A minibinder against an ORF6N domain-containing protein

We start with a 65-residue minibinder whose three helices and connecting loops lie against a mostly helical patch of an ORF6N domain-containing protein from Enterobacteriaceae.

Here is the target: MATQISVESLSPITYNHIPVITTELLARLYGTETNNIKVNYTRNAGRFVCGKHYFKLEGGELREFKNKVTHSNLVAPRAKHLILWTERGAARHAKMLETDQAWEVFEKLEDCYFSPGKAEQHPQIQQQFTDEEIILLCYMQVQMENAQDICKRLYPILKELNSSYTSKLYNIAFETFYTVTKNRDVLLREATRLDQASALFEREKPMLKSLRARQFEF

And here is the starting design: LSFLFFFDDDYEYFRRLLKEDGGKDLRDMFDRLLKNLENYSEDAQSVIKLYYEFYKIAKYDVDNE

Co-folded model of the target and the binder:
Amino acid sequence: MATQISVESLSPITYNHIPVITTELLARLYGTETNNIKVNYTRNAGRFVCGKHYFKLEGGELREFKNKVTHSNLVAPRAKHLILWTERGAARHAKMLETDQAWEVFEKLEDCYFSPGKAEQHPQIQQQFTDEEIILLCYMQVQMENAQDICKRLYPILKELNSSYTSKLYNIAFETFYTVTKNRDVLLREATRLDQASALFEREKPMLKSLRARQFEF
Amino acid sequence: LSFLFFFDDDYEYFRRLLKEDGGKDLRDMFDRLLKNLENYSEDAQSVIKLYYEFYKIAKYDVDNE
Repeated sequence: MATQISVESLSPITYNHIPVITTELLARLYGTETNNIKVNYTRNAGRFVCGKHYFKLEGGELREFKNKVTHSNLVAPRAKHLILWTERGAARHAKMLETDQAWEVFEKLEDCYFSPGKAEQHPQIQQQFTDEEIILLCYMQVQMENAQDICKRLYPILKELNSSYTSKLYNIAFETFYTVTKNRDVLLREATRLDQASALFEREKPMLKSLRARQFEF
Repeated sequence: LSFLFFFDDDYEYFRRLLKEDGGKDLRDMFDRLLKNLENYSEDAQSVIKLYYEFYKIAKYDVDNE
């Protein structure tokens, strides 16, 4: 008891309104050393995308974040960099560690830590989307993901040209990316409630399949 | 922003929803969602808020074609 941290008792920290976890806490929960997480990242850096799997804070951003997480032991006072892992980053580490403990802990993190706000220890009756609302929102999700894909491809080109559109593309491609990705996961969970015998589900099944396929992109 | 979407068959469905009956289906949906916003989970509220901003931009673009 005294030597073990329960996932359910953790209060999530956030960065840009996104639940994040430090390398030290992630390693402790997965039952591994902090260095193993760091090595896992450095050996597989091409499989981790900034803004999707992690954020790296330094300089002014790190200073502002330290101020927000006041009196926390989560950030060393003199640290010059900080990596904050997202839900997808934590999942990537669990997959690479390939231990039953890491996968079991990640399921708890997914349920309790990365589900922000009203955690399972405070259950409430929640309004639910109708089947028609789920489908319409999924179509909008597909459109947002397509827009982000295009903006991600155009951003480096316009940045090299010093275009005035660079900041707009950056906002669409990177500042909203985690929220859009998380919203896809939310909508796909809601879609499991669709009446699979309905004509609506059968008509929209190809779109839903396309959206599920994007869940596993790097 | 609407030019970012014009290469997708699903965009033509979404564009049609924005145009038919003045976008009634989408407008009615967001009216219901926003009226009850605080009754949704925080995850669902995030979906509603972001997609409402996207809807407003897309509706403006379609109305001014």

All the structures and binding effects that follow come from computation, not experiment.

The binder's third helix lays V47, L50, Y51 and F54 across a largely hydrophobic surface that includes target L137, M140, M144 and L187. Its first helix meets target Y139 and Q143, its second meets E133 and L136, and the following loop runs beside target Q126 to F129. Any residue numbered above 65 is the target's, and every edit is the binder's.

Our first trial is N39Y, at a loop residue whose backbone hydrogen-bonds to the backbone of target Q127. Predicted binding is about the same, so the start remains the running best. The tyrosine keeps that bond and rests against Q127, which suggests that extra packing here adds little.

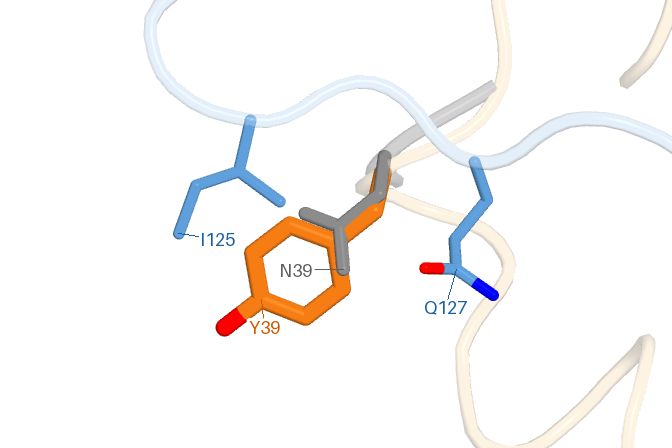
N39Y beside target I125 and Q127, with the old side chain gray, the new one orange and target residues blue. The close-ups each come from a single predicted structure, whose polar contacts are dashed; the description keeps to bonds found in a majority of the models.

Next comes F14Y in the first helix, where phenylalanine contacts M140 and Q143. The modelled interface holds level, and the edit is set aside. Tyrosine loses Q143 but still covers M140, so either ring seems acceptable.

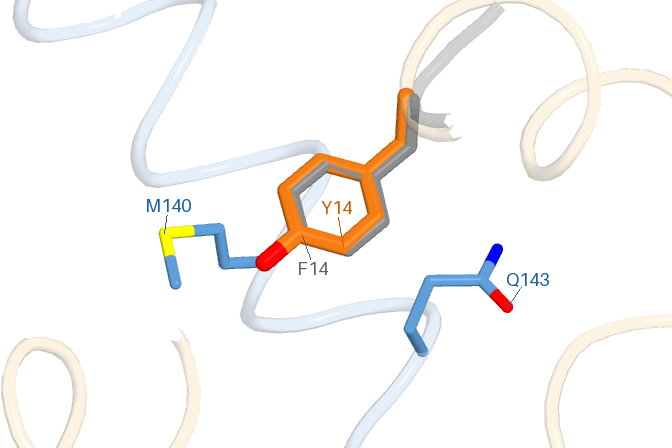
F14Y with target M140 and Q143, the old binder laid onto the new pose.

D43E lengthens a third-helix aspartate that touches V186 and forms salt bridges with K182 and R189. Predicted binding hardly moves, and aspartate stays. Glutamate retains V186 and R189, so the bridge to K182 appears dispensable.

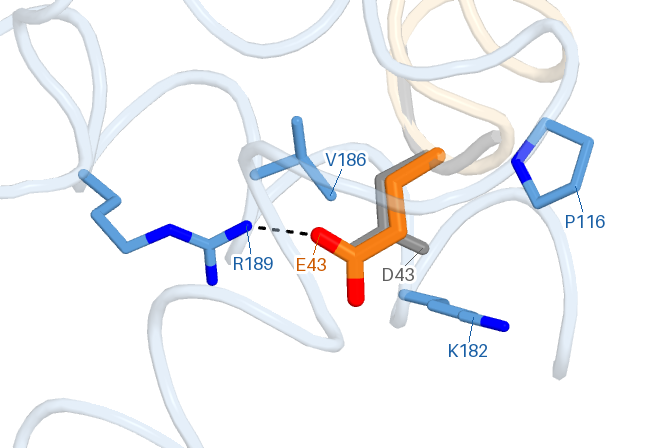
D43E near target P116, K182, V186 and R189.

Now take R32Y with V47Y. In the second helix, R32 pairs with the charge of E133, while V47 nestles among L137, N183, V186 and L187. This variant is expected to be a far weaker binder and is dropped. It cannot be placed reliably on the target. Tyrosine may be too large for the valine's pocket, but a salt bridge goes too, and we cannot separate the effects.

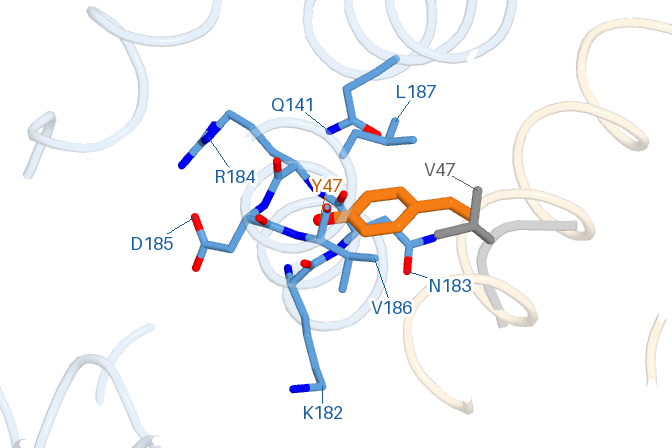
V47Y laid onto the earlier pose, among target Q141 and K182 through L187.

Another pair is L33D with D43V, changing a second-helix leucine that touches F129 and the aspartate that bridges to K182 and R189. The modelled interface deteriorates sharply, and neither edit is kept. No dependable binding arrangement emerges. A negative charge beside a phenylalanine ring could be costly, as could losing the salt bridges.

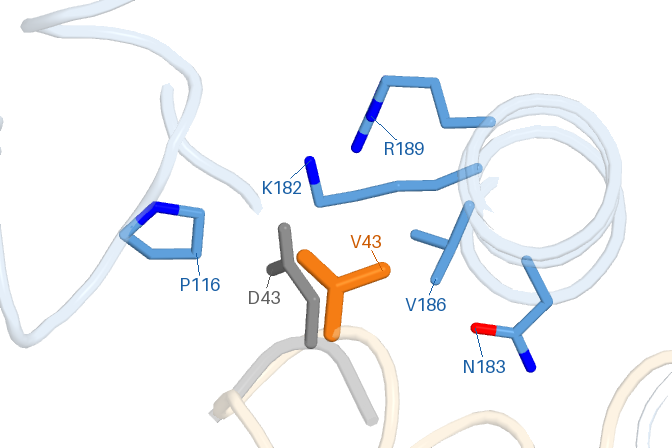
D43V laid onto the earlier pose, near target K182, N183, V186 and R189.

N39A comes together with L50T. The asparagine makes that backbone bond to Q127, and the leucine leans on M144. Predicted binding is stronger, and both edits enter the running best. Alanine preserves the bond, which needs no particular side chain, while threonine hydrogen-bonds to N183. That polar contact is a plausible reason, though neither edit is tested alone.

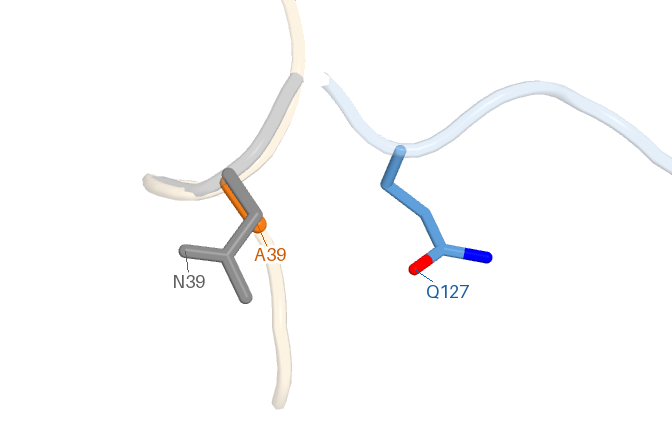
N39A beside target Q127.

On this new background we try L1M with L26N. The first residue has no steady contact, while L26, in the second helix, lies against L136. Predicted binding is far weaker, so both leucines stay. The variant has no trustworthy placement. A polar amide probably suits the target leucine poorly, although we cannot exclude an effect of L1M.

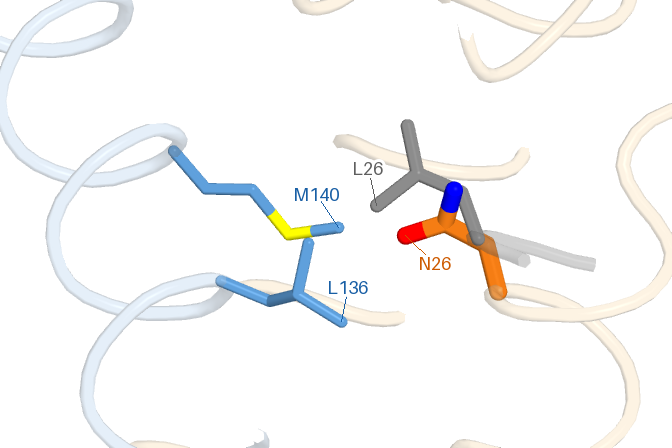
L26N with target L136 and M140.

A44V enlarges a third-helix alanine that sits against F129. The modelled interface deteriorates, and alanine is retained. Valine still touches F129, but three nearby contacts disappear: D43 with K182, S46 with N183, and V47 with L137. Perhaps the branched side chain nudges the helix out of its close fit.

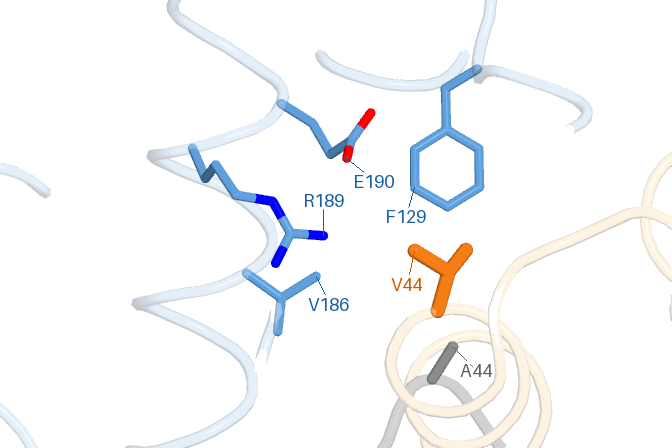
A44V among target F129, V186, R189 and E190.

We return to D43E, with the aspartate again contacting K182, V186 and R189. The result is expected to bind about as well as the running best, which stands. Glutamate keeps V186 and R189. Elsewhere, F5 gains A147 and T50 gains M144, while S46 loses N183 and V47 loses L137, and these shifts may offset one another.

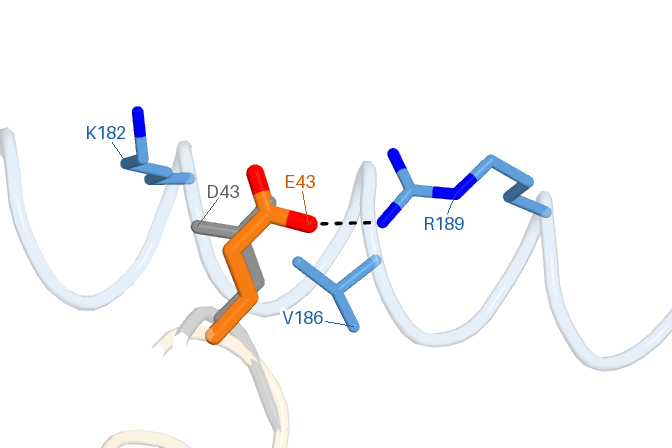
D43E with target K182, V186 and R189.

D43L with Y55R replaces that same salt-bridging aspartate along with a third-helix tyrosine that only grazes M140. Predicted binding is much weaker, and the pair is discarded. With no reliable bound structure, contacts cannot tell us why. One possibility is that removing an acid and adding a base is unfavorable near target K182 and R189; another is that the tyrosine supports the binder's own fold.

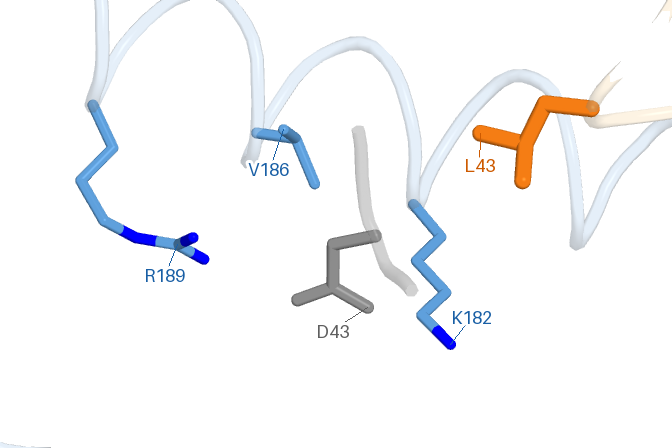
D43L laid onto the earlier pose, near target K182, V186 and R189.

Then comes D43V alone, removing the charge that pairs with K182 and R189. Predicted binding is essentially unchanged, and the edit is not carried forward. Valine keeps V186, although S46 loses N183 and V47 loses L137 and L187. The salt bridges therefore look optional, which casts suspicion on L33D and Y55R in the earlier pairs without isolating either.

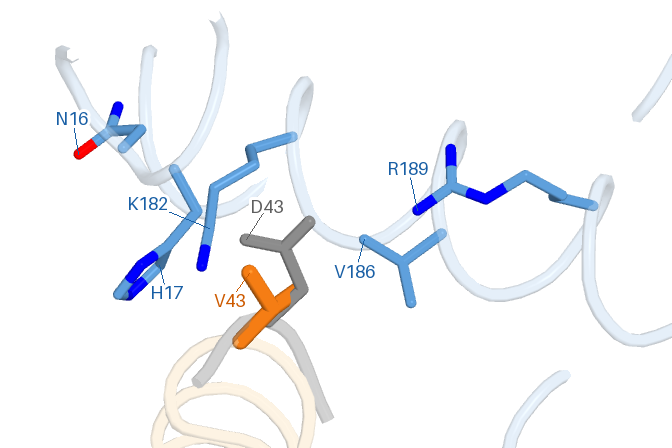
D43V near target N16, H17, K182, V186 and R189.

L33N puts a neutral amide in place of the leucine against F129. The modelled interface improves, giving a new running best. Asparagine only brushes F129 and E133, but its neighbor R32 now hydrogen-bonds to the backbone of Q128 and settles against E133. The benefit may be indirect, with asparagine making room for the arginine. Aspartate is similar in size, but E133 could repel its charge.

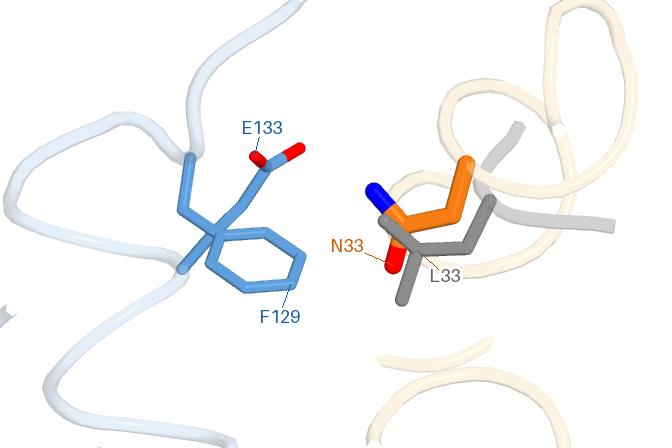
L33N beside target F129 and E133.

Y51H changes a central third-helix tyrosine that contacts L137, M140, Q141, M144 and N183, with a hydrogen bond to Q141. This design is expected to be a stronger binder and becomes the running best. Histidine keeps the first four neighbors without the hydrogen bond, and target M140 gains L26 as a partner while losing F54. The smaller ring may fit more comfortably, though the contacts alone do not explain the gain.

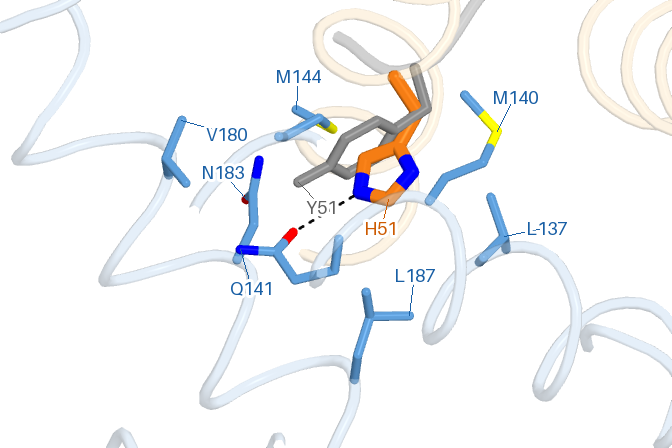
Y51H among target L137, M140, Q141, M144 and N183.

One helical turn along, Y55W enlarges the ring that skims M140. Predicted binding stays level, and tyrosine remains. Tryptophan also makes only glancing contact, so its extra area seems to go unused, although T50 picks up M144.

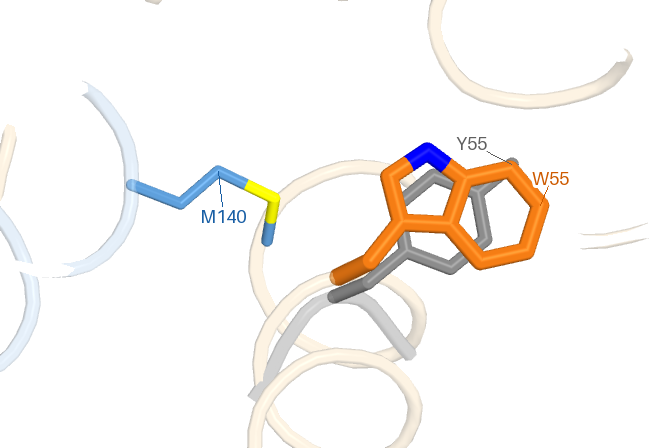
Y55W beside target M140.

L26P replaces the second-helix leucine that now touches both L136 and M140. The modelled interface deteriorates severely, and the edit is rejected. No convincing complex is predicted. Proline lacks a backbone amide hydrogen and probably disturbs the helix, and, like asparagine earlier, it takes away leucine's hydrophobic reach.

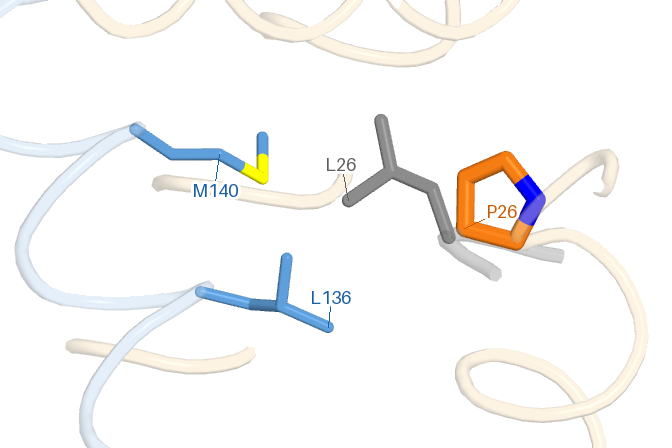
L26P laid onto the earlier pose, with target L136 and M140.

D8N with Y40F alters two loops. At this point D8 has no steady contact, while Y40 lies along Q127, Q128 and F129. Predicted binding is about the same, leaving the running best in place. Phenylalanine keeps all three contacts, suggesting that the ring matters more than the hydroxyl. N8 hydrogen-bonds to Q143, L4 gains A147 and N36 gains Q127, but R32 loses its packing against E133.

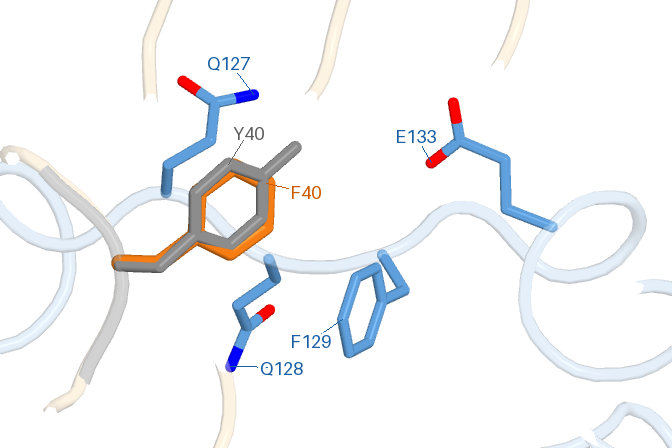
Y40F with target Q127, Q128, F129 and E133.

The best design overall carries L33N, N39A, L50T and Y51H, and its predicted binding is far stronger than the start's, with a confidently modelled interface.

Its sequence is: LSFLFFFDDDYEYFRRLLKEDGGKDLRDMFDRNLKNLEAYSEDAQSVIKTHYEFYKIAKYDVDNE

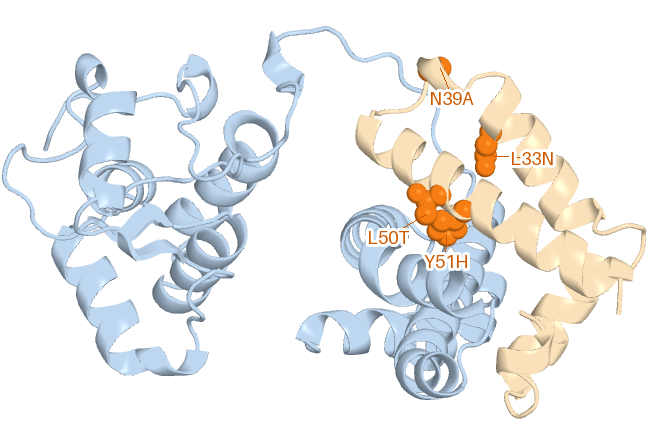
The final complex, target pale blue and binder pale orange, with side chains that differ from the start as orange spheres.

So what does this target want? The predictions favor hydrophobic cover over target L136, L137, M140, M144 and L187, supplied by binder F14, L26, M29, F30, V47 and F54. Along the target's loop, they favor an aromatic ring at binder position 40, a backbone hydrogen bond from 39 and a small alanine at 44. They also favor selected polar residues: neutral asparagine at 33 beside the salt-bridging R32, histidine over tyrosine at 51, and threonine at 50, at least alongside A39. Position 43 accepts aspartate, glutamate or valine.

The predictions argue against proline at 26 and added bulk at 44. Less certainly, because these edits come in pairs, they also disfavor a polar residue at 26, an acid at 33, tyrosines at 32 and 47, and arginine at 55 together with leucine at 43.